The target is a SiaC family regulatory phosphoprotein domain-containing protein: MILKPLQFKEEYEYTPLVILNAEEGTFKMKGDVLPDDQTFCDSILDWLTEYVKKPNPFTTFRFYLHYINEEGGKLIINIIKILKVLPNMTIEWYHHVDDEDLKEYGEELSEELDIPFKYLPVSEYY

The starting binder was a nanobody, numbered here sequentially along its chain: QVQLQESGGGLVQAGGSLRLSCAASGNIVSKNSMGWYRQAPGKEREFVAGIASGYTIYADSVKGRFTISRDNAKNTVYLQMNSLKPEDTAVYYCAAFVPRELKQYWGQGTQVTVSS

Predicted complex (target, then binder):
């Protein structure tokens, strides 16, 4: 059975764009992450929990984040904890070249979760 | 231990302006996501505005009327509130998200009352 793609469009400035596609093995989260709806978070985490049972041979999660609050931070951590069980999983952490704080946040998560991130500096805001 | 102290609240007529300040302990304003939330009587605390490196965000209900800013040298965050409405009446809280601790810190709040 093929796991159907999950997609959330940025509805307001509080929840990010999310694209999860098992067939491609490439996942994306973009924007502000201030989730106030547990259904939004549960949908993502439940989908990923099913994905890791029959994953793509290679998995990449790309993060293009702006503002993140406490609940956003918890969601991101839980996403990575689920994916950490995979042998060929890559976290790509995008950050504006001038945003040292976002890069440092990624480094703190990488250290706490004991998983290396790939840092991708960009010169244009996304 | 992060400590946040709000000031600048008060009573103001509809259409008026107020400027809230949030003084933070330590050197956290330049390095962390800072925000303003509010809680009206009988309602849940709701997000108002946030600021991080190179980025600001506003709730739809305050866009164009409120402006968040910071002064890193004073370790202080501001909320300029213009064109105030009775619906803006609430206790306003400053918040700081500290990623290393995965914890959001809160101030004690400052009352804003907008009369018609």
């Amino acid at each position: 059975m093929i796991l159907k793609p999950l997609q959330f469009k940025e509805e307001y400035e509080y929840t990010p764009l999310v694209i999860l596609n098992a067939e491609e093995g490439t996942f994306k989260m973009k924007g502000d992450v201030l989730p106030d709806d547990q259904t939004f978070c549960d949908s993502i985490l439940d989908w990923l929990t099913e994905y890791v049972k029959k994953p793509n041979p290679f998995t990449t999660f790309r993060f293009y984040l702006h503002y993140i609050n406490e609940e956003g931070g918890k969601l991101i951590i839980n996403i990575i904890k689920i994916l950490k069980v995979l042998p060929n999983m890559t976290i790509e952490w995008y950050h504006h070249v001038d945003d040292e704080d976002l890069k440092e946040y990624g480094e703190e998560l990488s250290e706490e979760l004991d998983i290396p991130f790939k840092y991708l500096p960009v010169s244009e805001y996304y | 231990q992060v400590q946040l102290q709000e000031s600048g609240g008060g009573l103001v007529q509809a259409g008026g302006s107020l400027r809230l300040s949030c003084a933070a302990s330590g050197n956290i304003v330049s390095k962390n996501s800072m925000g303003w939330y509010r809680q009206a009587p009988g309602k849940e605390r709701e997000f108002v505005a946030g600021i991080a490196s190179g980025y600001t965000i506003y709730a739809d209900s305050v866009k164009g009327r409120f402006t968040i800013s910071r002064d890193n040298a004073k370790n202080t965050v501001y909320l300029q509130m213009n064109s105030l409405k009775p619906e803006d009446t609430a206790v306003y809280y400053c918040a700081a998200f500290v990623p290393r601790e995965l914890k959001q810190y809160w101030g004690q709040g400052t009352q804003v009352t907008v009369s018609s």

All structures and changes in binding described here were predicted by computer, and none was measured in the lab.

## Variant 1: I57V and L102N

The binder's I57, in CDR2, rested against target residues E13, Y14, D32 and Y67, while L102, in CDR3, touched the target's G73, K74 and I77. Predicted binding for the I57V/L102N variant was stronger than for the starting design, and both mutations were kept.

The smaller V57 still touched target D32 and Y67, N102 retained only target I77, and binder R100 gained a salt bridge to target E108. Valine may have fitted its site more comfortably, but either mutation could have been responsible.

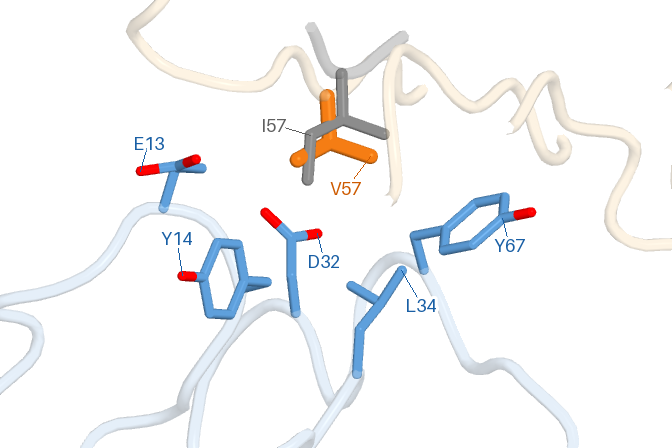
I57V beside target E13, Y14, D32, L34 and Y67, with the old side chain gray, the new one orange and target residues blue. In every panel, a dashed line is a polar contact in that particular model; the description keeps to bonds found in a majority of the models.

## Variant 2: V57K

V57K put a long, positively charged side chain where valine had touched target D32 and Y67. With this mutation, modelled binding diminished, so valine stayed.

The lysine formed a salt bridge with target D32 and a hydrogen bond to the backbone of target E13, but it lost contact with Y67. Those polar interactions probably could not make up for losing nonpolar packing against the aromatic ring.

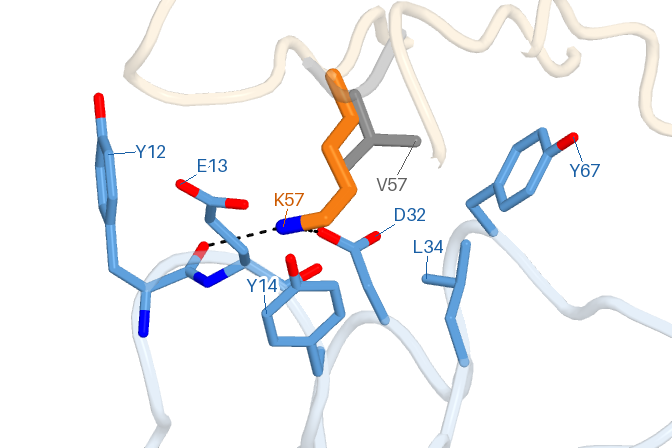
V57K among target residues including E13, D32, L34 and Y67.

## Variant 3: P99Y

P99Y replaced a CDR3 proline that lay against Y105 on a target helix. In this variant, the binder's predicted hold on the target was much stronger, and it became the best design so far.

The tyrosine reached target D101 as well as Y105. Target Y105 also gained packing from binder F97 and a hydrogen bond from binder N102. A large aromatic ring likely covered the helix better, and removing proline may have let the loop settle around it.

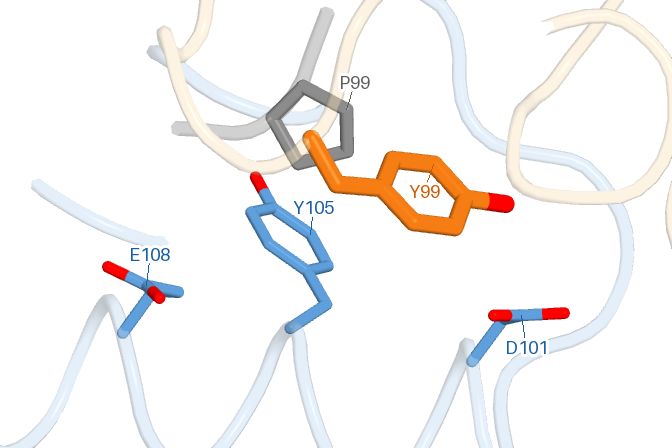
P99Y with target D101, Y105 and E108.

## Variant 4: V98I

V98I slightly enlarged a CDR3 residue that had no lasting contact with the target. It was expected to leave binding about as it was, and it was not kept.

Isoleucine made no stable contact either, so the extra carbon apparently had little to offer.

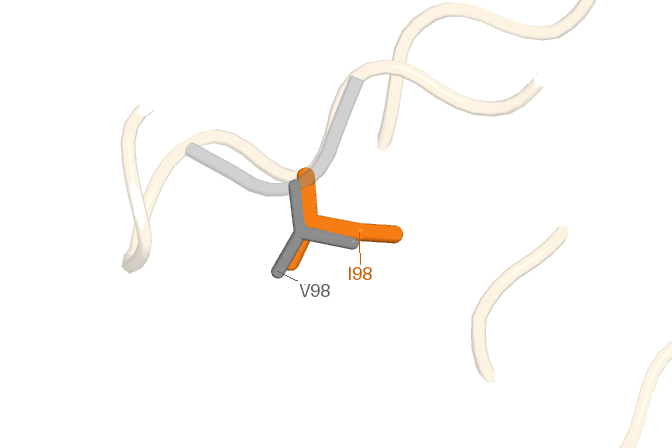
V98I, with no target residue near enough to be drawn.

## Variant 5: Q104L

Q104L changed a CDR3 glutamine that lay against target E70 and shared hydrogen bonds with it, involving the backbones of both residues. Computed binding strength was far lower than for the best design so far, and glutamine stayed.

Leucine still touched E70, but the hydrogen bonds disappeared, as did one from binder Y37 to target N69. Binder F97 and Y99 also lost some packing. Glutamine's amide probably anchored this end of the loop in a way that a hydrocarbon could not.

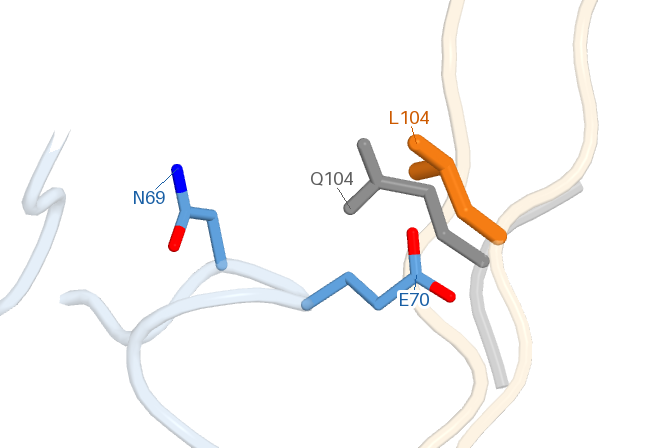
Q104L next to target N69 and E70.

## Variant 6: S53D and G54L

In CDR2, S53 hydrogen-bonded to target D99, while G54 had no consistent partner. With S53D and G54L, predicted binding fell sharply, and the pair was dropped.

The binder could not be placed reliably on the target, so there were no new contacts to interpret. Repulsion between the new aspartate and target D99 is one plausible cause.

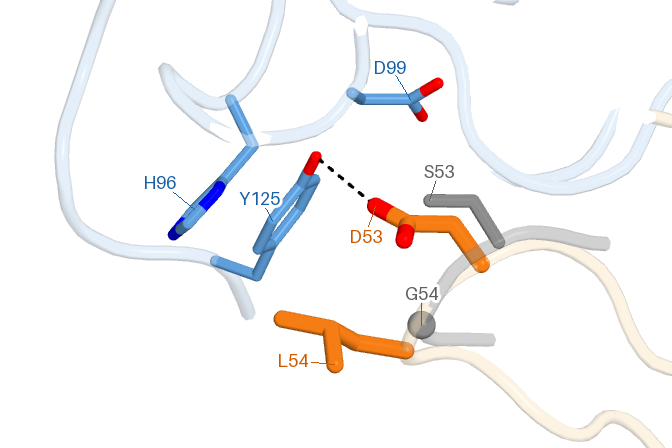
S53D and G54L with target H96, D99 and Y125.

## Variant 7: S33D and M34V

In CDR1, S33 touched target Y67 and hydrogen-bonded to the backbone of target I68, while M34 made a backbone hydrogen bond to Y67. In the S33D/M34V variant, the binder's modelled grip was much weaker, and neither mutation was kept.

The binder shifted, and neither new residue stayed in contact with the target. Hydrogen bonds from binder S53 to target D99 and from the backbone of binder Q104 to target E70 also went. A charged aspartate may have been hard to accommodate in serine's place, though the branched valine could also have disturbed the backbone.

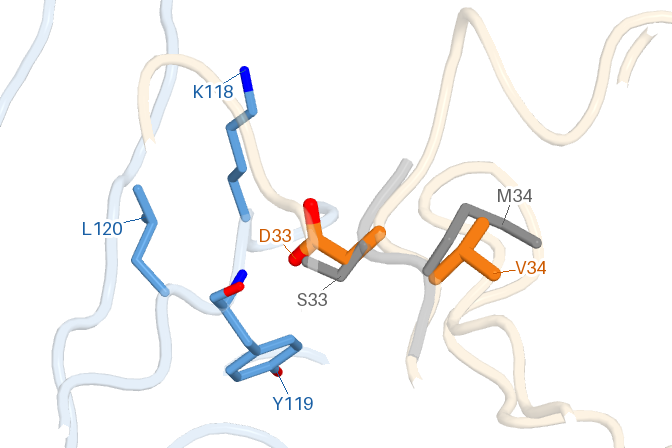
S33D and M34V, with the old binder laid onto the new pose, beside target K118, Y119 and L120.

## Variant 8: A59F and N102L

A59, in CDR2, only grazed target Y14, and binder N102 hydrogen-bonded to target Y105. Together, A59F and N102L were expected to improve binding, and both were carried forward.

F59 packed against target Y14. The restored L102 lay along target Y105, E108, L109 and E112, a different patch from the one it had started on, while binder R100 lost its salt bridge to E108. Added nonpolar packing at either site could explain the gain, since even glutamates offer a hydrocarbon stem to lean on.

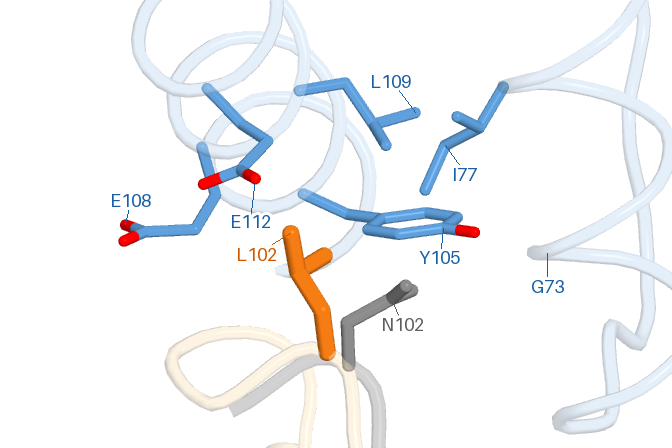
N102L among target residues including Y105, E108, L109 and E112.

## Variant 9: K31W and V57D

K31, in CDR1, touched target D101, and binder V57 now sat against target Y14, D32 and Y67. Predicted binding for K31W with V57D was far below that of the best design so far, so both were discarded.

Tryptophan only brushed D101, and the aspartate lost Y14 and Y67 while sitting close to the negatively charged D32. Charge repulsion was a likely cost, and removing a lysine beside the acidic D101 may have added to it.

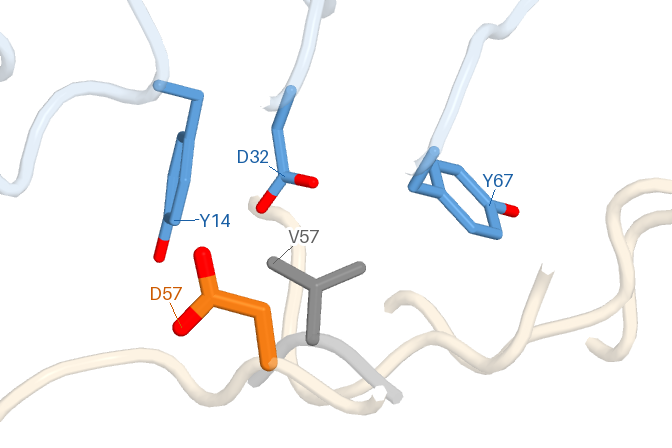
V57D with target Y14, D32 and Y67.

## Variant 10: S53L and G54I

S53L and G54I replaced the serine bonded to target D99 and the neighboring glycine, which still lacked a regular contact. Computed binding improved, making this the best design so far.

L53 packed against target D99, and I54 took over contact with target Y125 from binder Y55. Binder Y99 also reached target I68, although M34 lost its backbone hydrogen bond to target Y67. Evidently position 54 could accept bulk, which suggests, without proving it, that aspartate was the trouble in the S53D/G54L pair.

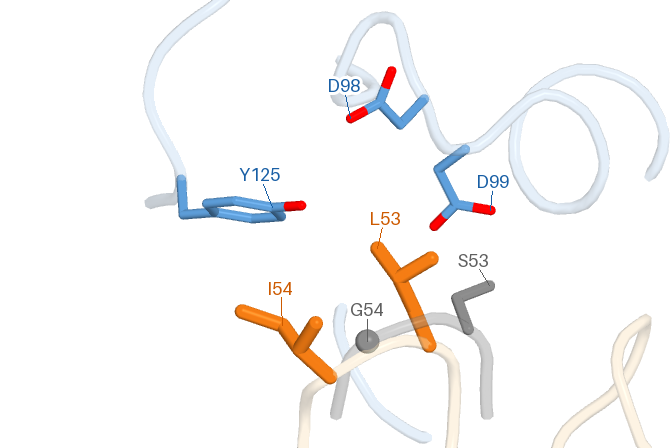
S53L and G54I near target D98, D99 and Y125.

## Variant 11: L102I and K103Y

In CDR3, L102 lay along target Y105, E108, L109 and E112, while K103 hardly reached target E70. With L102I and K103Y, the binder's predicted hold was far weaker, and the pair was set aside.

Isoleucine touched only target I77 and E112, and the tyrosine engaged E70 no more than lysine had. Contacts elsewhere rearranged, with binder I54 leaving target Y125 and binder K31 gaining a salt bridge to target E104. Isoleucine branches closer to the backbone than leucine and may have fitted the helix poorly, but K103Y could share the blame.

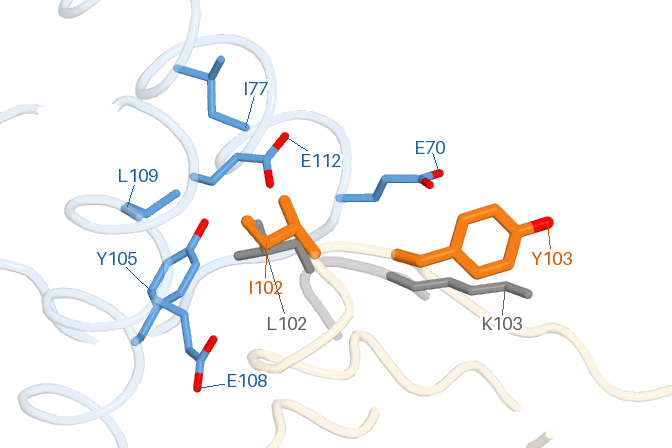
L102I and K103Y with target E70, I77, Y105, E108, L109 and E112.

## Variant 12: V57L and Y99F

By now, binder V57 was nestled among target E13, Y14, D32, L34 and Y67, and binder Y99 touched target I68, D101 and Y105. The combination of V57L and Y99F was expected to weaken binding and was not kept.

Leucine lost contact with Y14, whereas phenylalanine retained all of tyrosine's packing partners. These small differences do not clearly explain the result. Leucine may have been too large, or the tyrosine hydroxyl may have mattered.

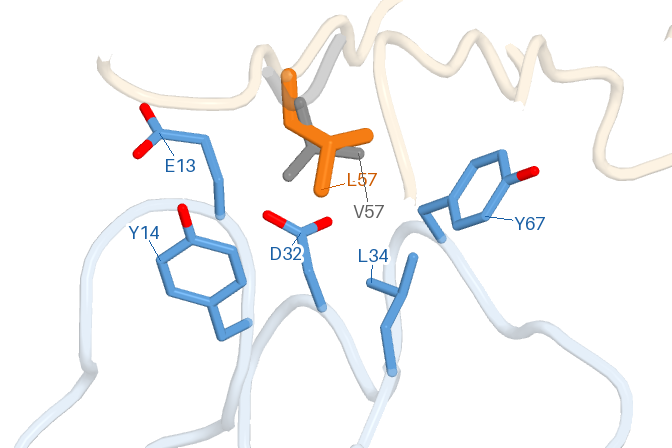
V57L among target E13, Y14, D32, L34 and Y67.

## Variant 13: A52I and Y55L

In CDR2, A52 touched target Y67 and Y55 touched target H66. Modelled binding for the A52I/Y55L variant was much weaker than for the best design so far, which stayed unchanged.

Both new residues kept those partners, but binder V57 lost target L34 and binder Y99 lost target I68. Extra bulk against Y67 may have nudged the binder out of its close fit, or H66 may have paired better with an aromatic ring.

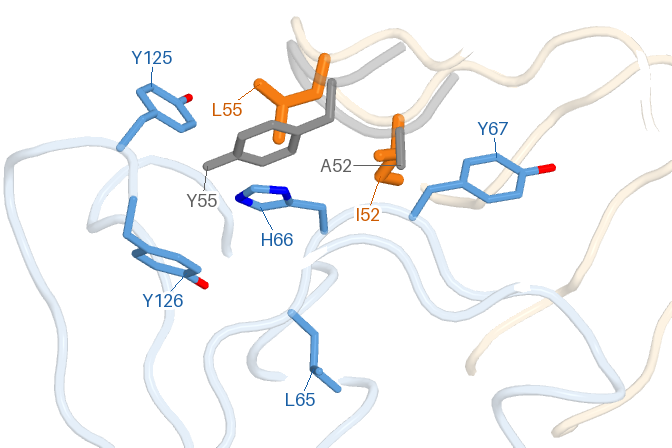
A52I and Y55L with target L65, H66, Y67, Y125 and Y126.

## Variant 14: I51Y and Y99T

I51, in CDR2, made only glancing contact with target Y67, while binder Y99 spanned target I68, D101 and Y105. With I51Y and Y99T, predicted binding dropped steeply, and neither was retained.

Y51 remained at the fringe of the interface. Threonine hydrogen-bonded to target D101 and touched E104 and Y105, but no longer reached I68, which also lost contacts with binder S33 and F97. A small polar residue probably could not fill the ring's space, although I51Y may have done harm of its own.

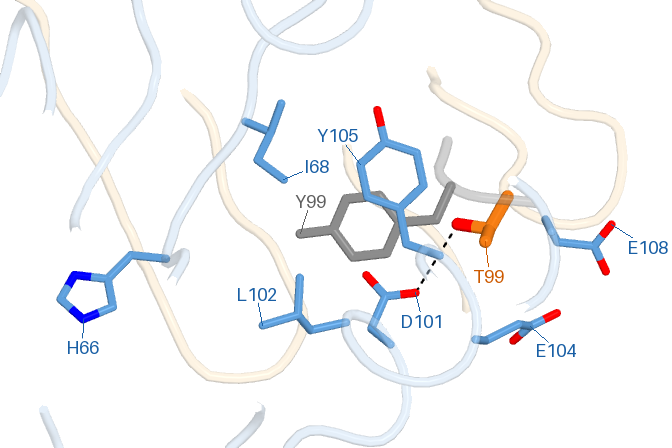
Y99T among target residues including I68, D101, E104 and Y105.

## Variant 15: Y55H and Y99N

Y55H and Y99N replaced two binder tyrosines, the first against target H66 and the second against target I68, D101 and Y105. The binder's computed hold was much weaker, so both tyrosines stayed.

Histidine still touched H66, but asparagine kept only Y105, and binder S33 lost its hydrogen bond to target I68. This again suggested a need for a large ring at position 99, though the effect of Y55H could not be separated out.

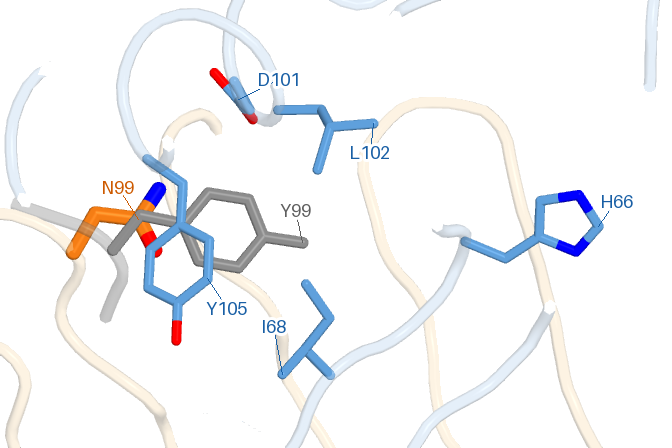
Y99N with target H66, I68, D101, L102 and Y105.

## What this target wants from a binder

The best design overall was variant 10, which was predicted to bind far better than the starting nanobody and had a confidently modelled interface. It carried S53L, G54I, I57V, A59F and P99Y, with position 102 back at leucine: QVQLQESGGGLVQAGGSLRLSCAASGNIVSKNSMGWYRQAPGKEREFVAGIALIYTVYFDSVKGRFTISRDNAKNTVYLQMNSLKPEDTAVYYCAAFVYRELKQYWGQGTQVTVSS

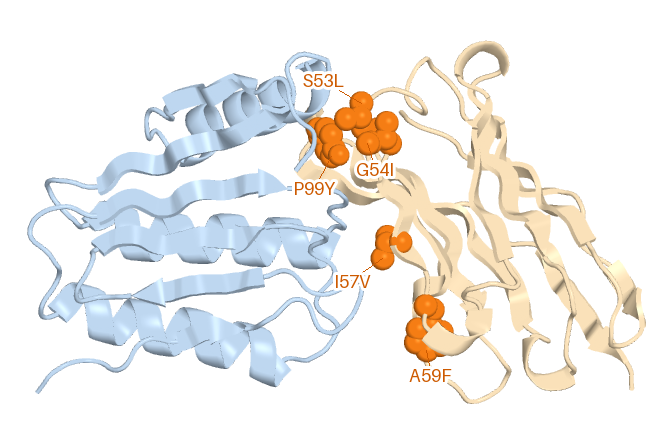
The whole final complex, with the target pale blue, the binder pale orange and side chains that differ from the start as orange spheres.

In CDR3, the predictions most clearly favor tyrosine at 99, covering target I68, D101 and Y105, and glutamine at 104, hydrogen-bonded to target E70. Single mutations support both. Alongside them, binder F97 packs across target I68, N69, E70 and Y105, and leucine appears to suit position 102 against the target helix.

In CDR2, they favor a compact, nonpolar valine at 57, near target Y14, D32 and Y67. Paired mutations more tentatively support hydrophobic residues at 53 and 54, phenylalanine at 59, and keeping A52 and Y55. In CDR1, they lean toward keeping S33 against target Y67 and I68, and K31 paired with target D101.

The predictions argue against charge at binder position 57, leucine at 104 and, less certainly, aspartate at 33 or 53 and small polar residues at 99. Although this target surface is rich in acidic residues, they generally favor close packing and preserved hydrogen bonds to the backbone of target I68 and E70 over an extra salt bridge.